Side-chain swaps in a minibinder for an elongation factor G-binding zinc-finger protein

The target is a protein containing the C-terminal treble-clef zinc-finger domain of elongation factor G-binding proteins. Its sequence, which may cover just one domain, is: MQPITPQQIRSSFVNASRSETAKLTLPKDFDSLDWDGLDFLGWRDGKMPLRGYLVVPDAEGLTGVMLRAPEGGARKNRSVLCELCRDVFSKEDVLLWVARRAGQSGRDGNTVGTLICADFLCCGNVRKEPPANEINPDPSAVVLRQIEGLKDRTAQFLARVRAK

The starting design is a helical minibinder of 75 residues: SEEKKRIFLFYLKLLRSLLKNFDEDVLPYVVYLLDQIKKYSKNKEQFFDVLDEVYEELKNYEEFKKYYKKMKKQR

Predicted complex (target, then binder):
Amino acid sequence: MQPITPQQIRSSFVNASRSETAKLTLPKDFDSLDWDGLDFLGWRDGKMPLRGYLVVPDAEGLTGVMLRAPEGGARKNRSVLCELCRDVFSKEDVLLWVARRAGQSGRDGNTVGTLICADFLCCGNVRKEPPANEINPDPSAVVLRQIEGLKDRTAQFLARVRAK
Amino acid sequence: SEEKKRIFLFYLKLLRSLLKNFDEDVLPYVVYLLDQIKKYSKNKEQFFDVLDEVYEELKNYEEFKKYYKKMKKQR
């Protein structure tokens, strides 16, 4: 993705108040991010460890979603798949991240949730080549398909957040 | 060992999760997980029980049938 500014991030959220977006912390090492390796920006808040953020480029610009993880659920989900990247290599923890829905539906208390890597390492995960073997003669083609799968599943989750 | 057993159960749970929403594009990952499960199985019977279970779900995929036949020769 192209580099984005803190102002673009804070103004992108469809399910958060201006007070909430003003208080968010930026990703650790924001000034040194490898933007070419990212299909979206995802991170945990440095001050509020149960809060996460997902900021995704789309055809209309940039869509941000504020997320919450359940208290105490992190370690119990270690052996499940992230629904965005479906990574099997990293042994990373996976959390049930929950977003308020956008607009009036969210003000009415409606939410959507999905399983996402605890530390939002999805973009790196899909770029890991599987071991080559007779069933897998072209590992780089697998990576390309996994990147497209990541983009599609992330867009589907954002559509659920924006649906009425 | 207990660590070997924990690693086996970890990979087995991932494999079952991957199969719930199976897409043919993840076949290389299924094979990777089966290779790890073989490595951390306590004996051949434990591995082949898993392999046969996966075969019942994936027997319609020609590439997986080839893998299954090769592994079955080691039984």
């Amino acid at each position: 993705m192209q580099p984005i500014t803190p102002q673009q991030i804070r103004s992108s959220f469809v399910n958060a108040s201006r007070s909430e977006t003003a208080k968010l912390t930026l990703p650790k090492d924001f000034d040194s991010l490898d933007w070419d390796g990212l299909d979206f920006l995802g991170w945990r808040d440095g001050k509020m460890p149960l809060r996460g953020y997902l900021v995704v480029p789309d055809a209309e610009g940039l869509t941000g979603v504020m997320l919450r993880a359940p208290e105490g659920g992190a370690r119990k989900n270690r052996s499940v798949l992230c629904e965005l990247c479906r990574d099997v290599f990293s042994k990373e923890d996976v959390l049930l991240w929950v977003a308020r829905r956008a607009g009036q539906s969210g003000r009415d208390g409606n939410t959507v949730g999905t399983l996402i890597c605890a530390d939002f390492l999805c973009c790196g995960n899909v770029r890991k080549e599987p071991p080559a073997n007779e069933i897998n003669p072209d590992p780089s083609a697998v990576v390309l398909r996994q990147i497209e799968g990541l983009k599609d599943r992330t867009a589907q989750f954002l559509a659920r957040v924006r649906a009425k | 060992s207990e660590e070997k057993k924990r690693i086996f159960l970890f990979y087995l749970k991932l494999l079952r999760s991957l199969l719930k929403n199976f897409d043919e594009d993840v076949l290389p990952y299924v094979v990777y997980l089966l290779d790890q499960i073989k490595k951390y199985s306590k004996n051949k019977e434990q591995f082949f029980d898993v392999l046969d279970e996966v075969y019942e779900e994936l027997k319609n995929y020609e590439e997986f049938k080839k893998y299954y036949k090769k592994m079955k020769k080691q039984r």

The site on the target is mostly loop, taking in parts of the stretches from Val80 to Lys91 and from Pro130 to Asn136, with Val142, Arg145 and Gln146 in helical structure. Every structure and binding outcome here is a computational prediction, not a measurement. Each round makes its swaps in the best binder so far, called the reference, and they carry forward only if the variant improves on it.

Round 1 is Ile7Glu, in helix 1. The starting design cannot be placed reliably on the target, so Ile7 has no contacts to describe. With this swap, predicted binding improves greatly, and the variant becomes the reference. Glu7 forms a salt bridge with target Lys91, which probably helps fix the helix in one orientation.

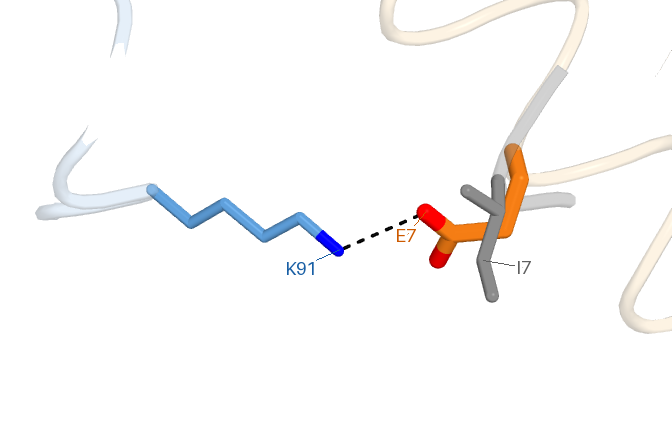
Ile7Glu beside target Lys91, with the old side chain gray, the new one orange and the target blue. Dashes in these pictures mark polar contacts in a single prediction; the text counts only contacts that most of the models share.

Round 2, Glu7Ala, replaces that partner of target Lys91. The computed verdict is that binding is destabilized, so Glu7 stays. Ala7 makes no lasting contact, and although binder Leu14 picks up target Val88, this apparently cannot repay the lost charge pair.

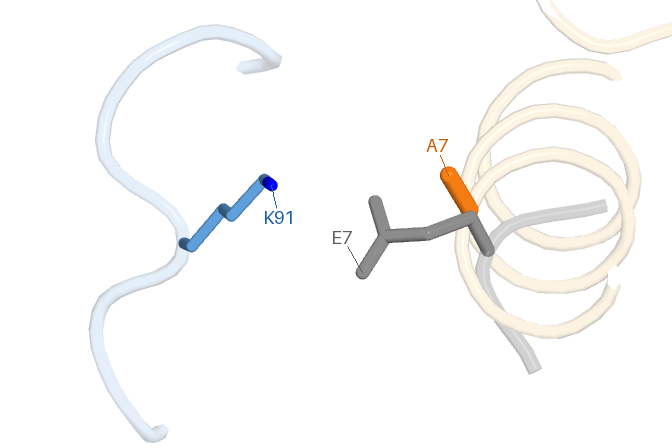
Glu7Ala with target Lys91.

Round 3 is Val26Glu, in helix 2, where the valine only grazes target Gln146. Next to the reference, the variant is predicted to bind better, and the swap is kept. Glu26 lies against target Arg86 and forms a salt bridge with it, the likely source of the gain. Binder Leu18 stops packing against that arginine, while binder Leu14, Pro28 and Val31 gain contact with target Val88, Ile135 and Asn133, respectively.

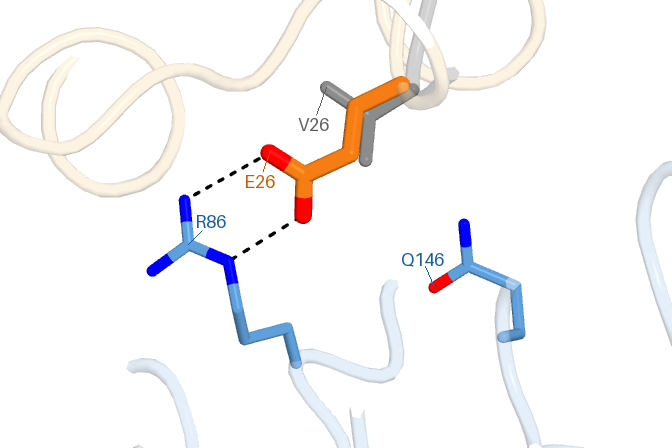
Val26Glu with target Arg86 and Gln146.

Round 4, Leu14Glu, changes a helix 1 residue resting on target Leu81 and Val88. Swapped into the reference, it severely impairs modelled binding. No dependable binding mode remains, probably because a carboxylate must give up water to sit against these nonpolar side chains and gets little in return.

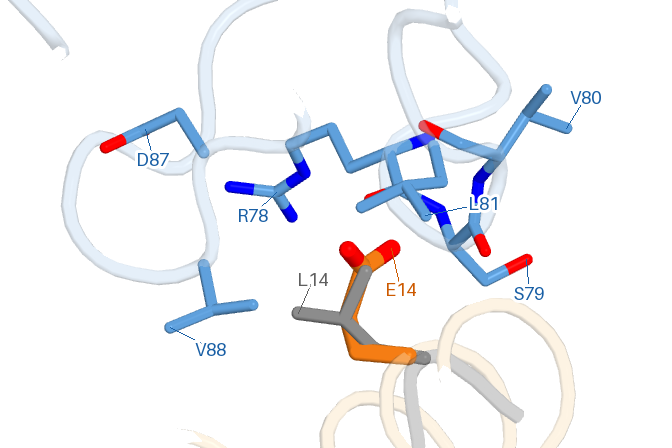
Leu14Glu overlaid on the reference pose, near target Val80, Leu81, Asp87 and Val88.

Round 5 is Val31Glu, at a helix 2 position touching target Asn133 and Ile135. If this swap were made, binding would be expected to suffer badly. The binder no longer finds a clear placement. The acid likely spoils the contact with target Ile135 and may also be repelled by target Glu134.

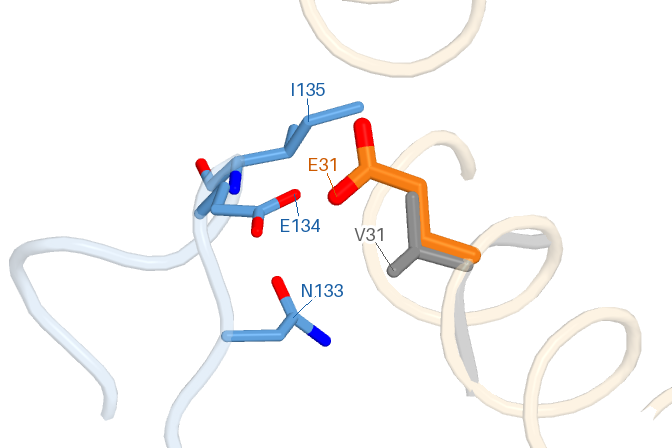
Val31Glu overlaid on the reference pose, near target Asn133, Glu134 and Ile135.

Round 6 is Tyr32Glu + Lys70Asn. Tyr32, in helix 2, covers target Val88, Phe89 and Pro131, and Lys70, in helix 4, forms a salt bridge with target Glu134. The pair is predicted to be strongly destabilizing for binding, and the complex loses any well-defined arrangement. Losing either the ring's hydrophobic packing or the charge pair could be responsible, and this round cannot separate them.

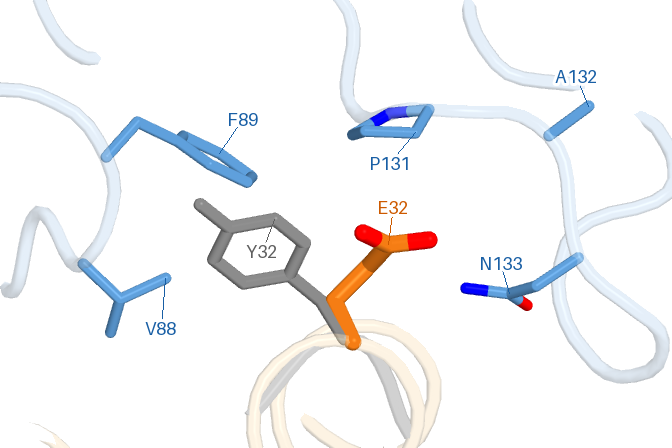
Tyr32Glu overlaid on the reference pose, near target Val88, Phe89 and Pro131.

Round 7, Tyr32Phe + Phe64Val, changes the same tyrosine along with a helix 4 residue that brushes target Ile135. The variant is modelled to bind about as well as the reference, so neither swap is kept. Phe32 retains the tyrosine's partners, while Val64 has no consistent contact. This suggests that the ring matters at position 32 and the hydroxyl is dispensable.

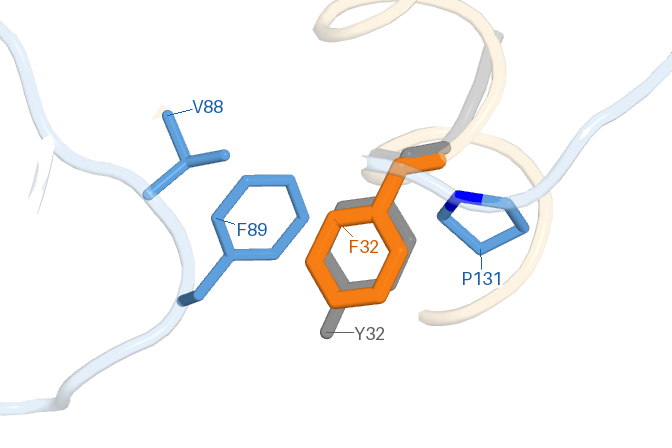
Tyr32Phe with target Val88, Phe89 and Pro131.

Round 8 is Leu33Lys, in helix 2, where the leucine leans on target Val88. Placed in the reference, it sharply weakens predicted binding. Lys33 still touches that valine and adds a hydrogen bond to its backbone, but binder Tyr32 loses contact with it. The new bond seems too little to offset a charge in a nonpolar area and the disturbed packing next door.

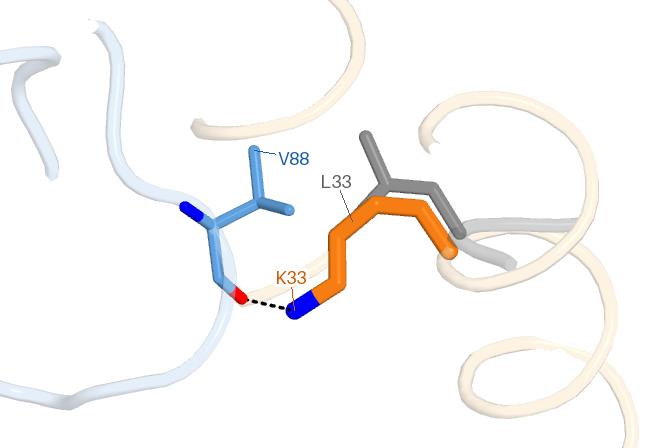
Leu33Lys with target Val88.

Round 9, Asn21Trp, concerns a loop residue with a backbone hydrogen bond to target Arg86. Were this swap made, predicted binding would stay about the same. Trp21 keeps the bond, as is reasonable for an interaction that runs through the main chain.

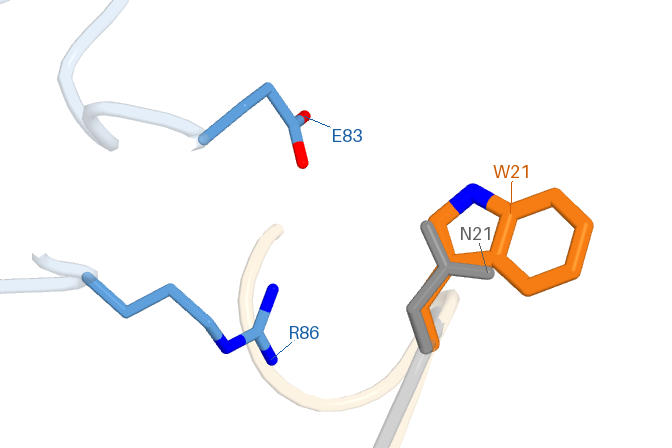
Asn21Trp with target Glu83 and Arg86.

Round 10, Leu14Phe, returns to the leucine on target Leu81 and Val88. The computed verdict is a large loss of binding. Phe14 keeps both partners and adds target Ser79, so the contacts alone do not explain this. The larger, rigid ring may fit the space poorly.

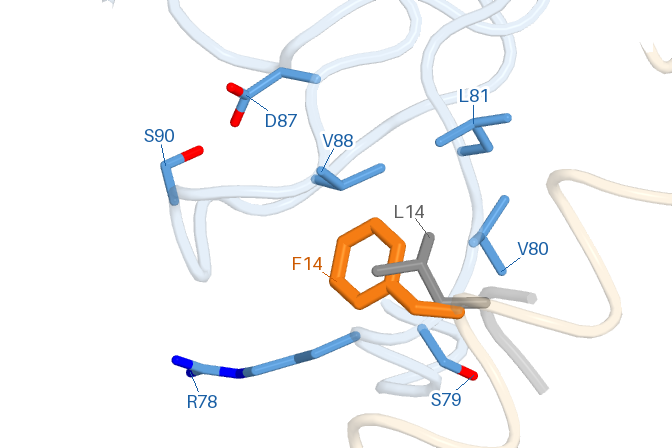
Leu14Phe among target residues including Ser79, Leu81 and Val88.

Round 11 is Phe64Asp, at the helix 4 position in light contact with target Ile135. Compared with the reference, the variant is predicted to bind worse. Asp64 has no steady partner, binder Pro28 shifts from target Ile135 to Pro130, binder Val31 leaves target Asn133, and the salt bridge from binder Lys70 to target Glu134 breaks. Since valine is tolerated here in round 7, the likely problem is a charge unsettling the binder's own packing.

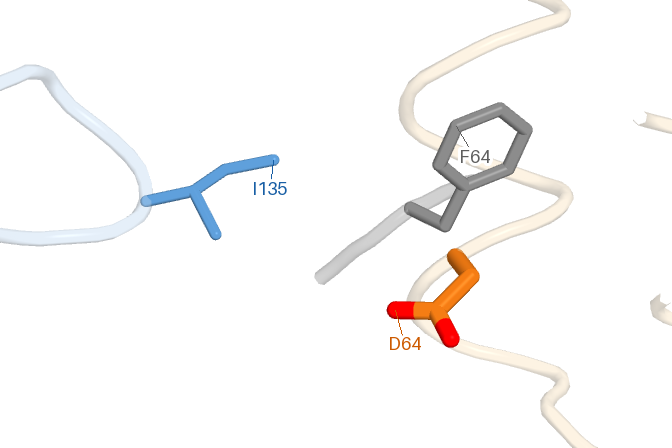
Phe64Asp with target Ile135.

Round 12, Leu14Ile + Glu26Gln, changes both the leucine on target Leu81 and Val88 and the acid paired with target Arg86. Together the swaps impair modelled binding. Ile14 keeps target Val88 but trades Leu81 for Val80, and Gln26 only skims target Arg86 and Gln146. The missing salt bridge, the different branching of isoleucine, or both could account for it.

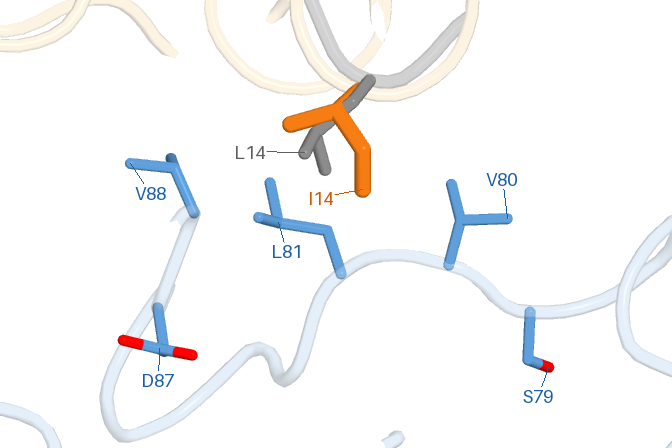
Leu14Ile among target residues including Val80, Leu81 and Val88.

Round 13 is Ser41Ala, at a loop position with no regular contact with the target. With this swap, binding is expected to be essentially untouched. Ala41 also stays clear of the target, and a hydrogen bond that appears between binder Tyr29 and target Gln146 brings no evident benefit.

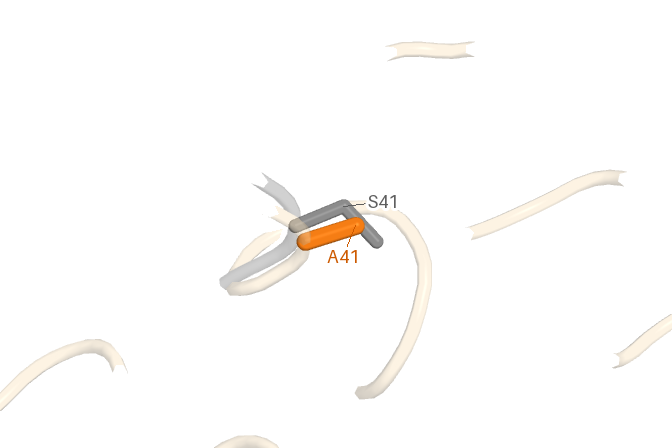
Ser41Ala, with no target residue near enough to draw.

Round 14, Leu27Val, shortens a helix 2 residue that sits against target Ile135. The prediction is that binding is strongly destabilized. Val27 hardly reaches the isoleucine, binder Pro28 loses it, and binder Val31 loses target Asn133. In helix 1, binder Lys13 leaves target Ser79 and joins binder Leu14 on target Val80. Leucine's reach appears to help seat the whole binder.

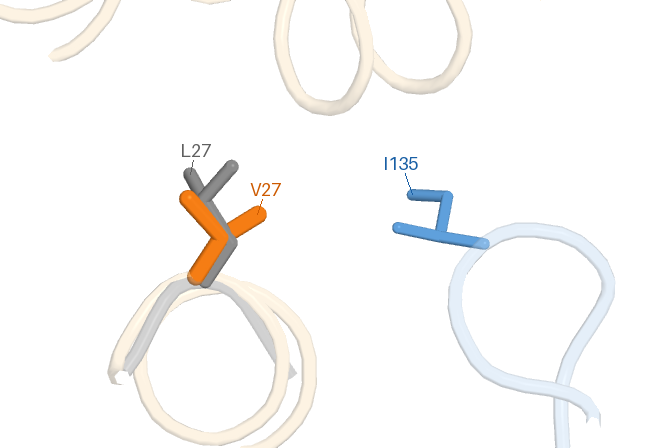
Leu27Val with target Ile135.

Round 15 is Phe22His, in a loop, where the ring makes glancing contact with target Arg86. Variant and reference are predicted to bind about equally well. His22 has no persistent contact, and binder Leu18 loses target Leu81, which suggests that neither contact is critical.

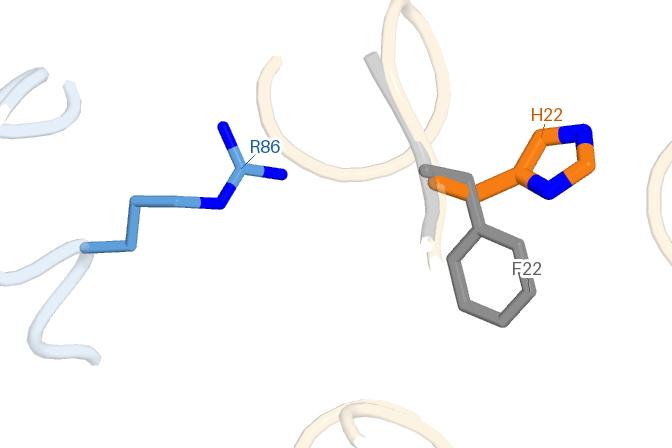
Phe22His with target Arg86.

Round 16, Glu26Ser, changes the partner of target Arg86 on its own. Swapped into the reference, it weakens predicted binding. Ser26 holds no target residue, and target Ile135 loses binder Pro28 while gaining binder Glu63. With both valine and serine falling short of glutamate, the salt bridge looks like the useful feature here.

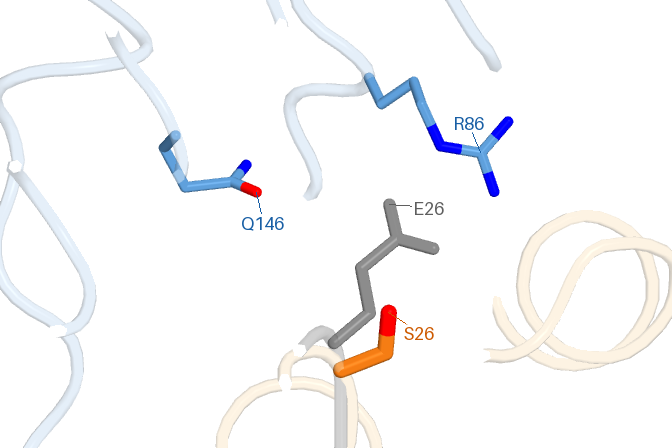
Glu26Ser with target Arg86 and Gln146.

Round 17 is Tyr29Phe + Tyr67Phe. Tyr29, in helix 2, nestles among target Val88, Phe89, Pro130 and Gln146, while Tyr67, in helix 4, rests on target Glu134 and Ile135. If both swaps were made, binding would be expected to improve, and this variant becomes the reference. Phe29 keeps the old partners and adds target Val142, Phe67 only grazes target Ile135, and binder Lys13 leaves target Ser79. A ring without a hydroxyl may better suit the largely nonpolar surroundings of position 29, but neither swap is tested alone.

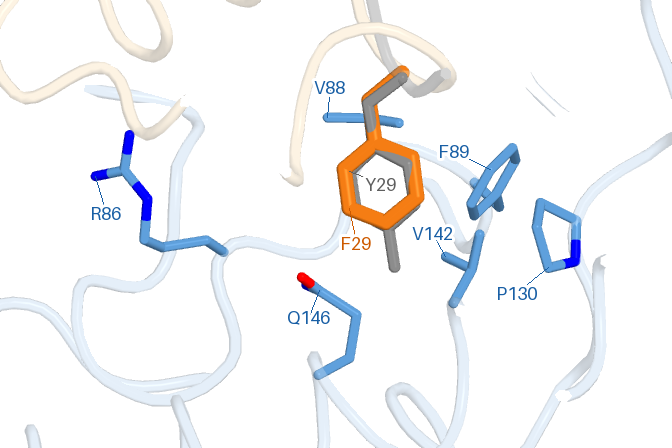
Tyr29Phe among target residues including Val88, Phe89, Pro130, Val142 and Gln146.

Round 18 is Leu18Tyr, in helix 1, where the leucine touches target Leu81 and Val88 and has a backbone hydrogen bond to target Arg86. The computed verdict is roughly neutral for binding. Tyr18 preserves all of this and also packs against the arginine, so there seems to be room for a ring but little reward.

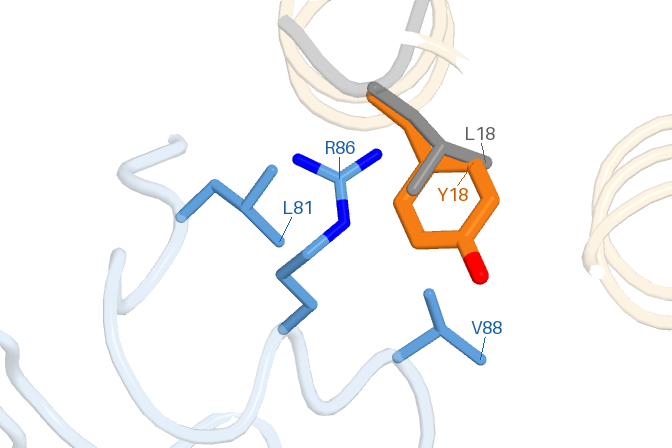
Leu18Tyr with target Leu81, Arg86 and Val88.

Round 19 is Lys13Gln, at a helix 1 position that just reaches target Val80. Next to the reference, the variant is predicted to bind about as well. Gln13 settles against target Ser79, probably a minor exchange at the rim of the interface.

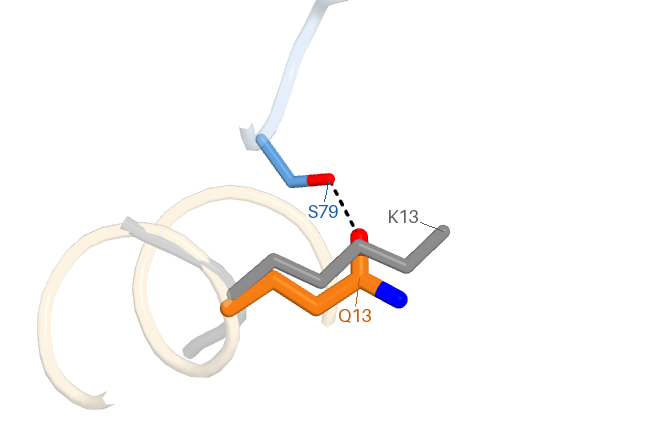
Lys13Gln with target Ser79.

The best design overall is the round 17 variant, carrying Ile7Glu + Val26Glu + Tyr29Phe + Tyr67Phe. It has a confidently modelled interface and is predicted to bind far better than the start. Its sequence is: SEEKKREFLFYLKLLRSLLKNFDEDELPFVVYLLDQIKKYSKNKEQFFDVLDEVYEELKNYEEFKKFYKKMKKQR

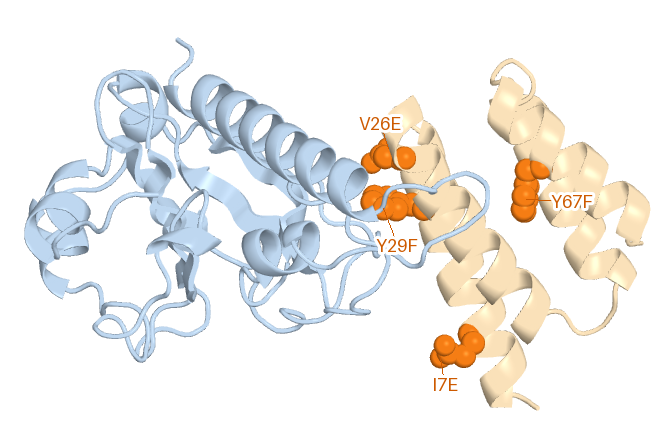
The final complex, with the target pale blue, the binder pale orange and the side chains that differ from the start as orange spheres.

The predictions favor a closely fitted hydrophobic center flanked by salt bridges. Binder Leu14, Leu18, Phe29, Tyr32 and Leu33 gather around target Val88, with the two rings also covering target Phe89 and the nearby prolines. Binder Leu27, Pro28 and Val31 hold target Ile135. Glutamates at binder positions 7 and 26 are favored as partners for target Lys91 and Arg86. Binder Asp25 and Lys70 pair with target Arg145 and Glu134, though their separate worth is untested.

Within that center, the predictions favor leucine at binder positions 14, 27 and 33, valine at 31, tyrosine or phenylalanine at 32, and phenylalanine at 29 together with 67. Positions 13, 18, 21, 22 and 41 tolerate the swaps tried. The things to avoid are acids at 14, 31 or 64, lysine at 33, removal of the glutamate at 7 or 26, and nonpolar swaps that alter the fit, such as a ring at 14 or a shorter side chain at 27.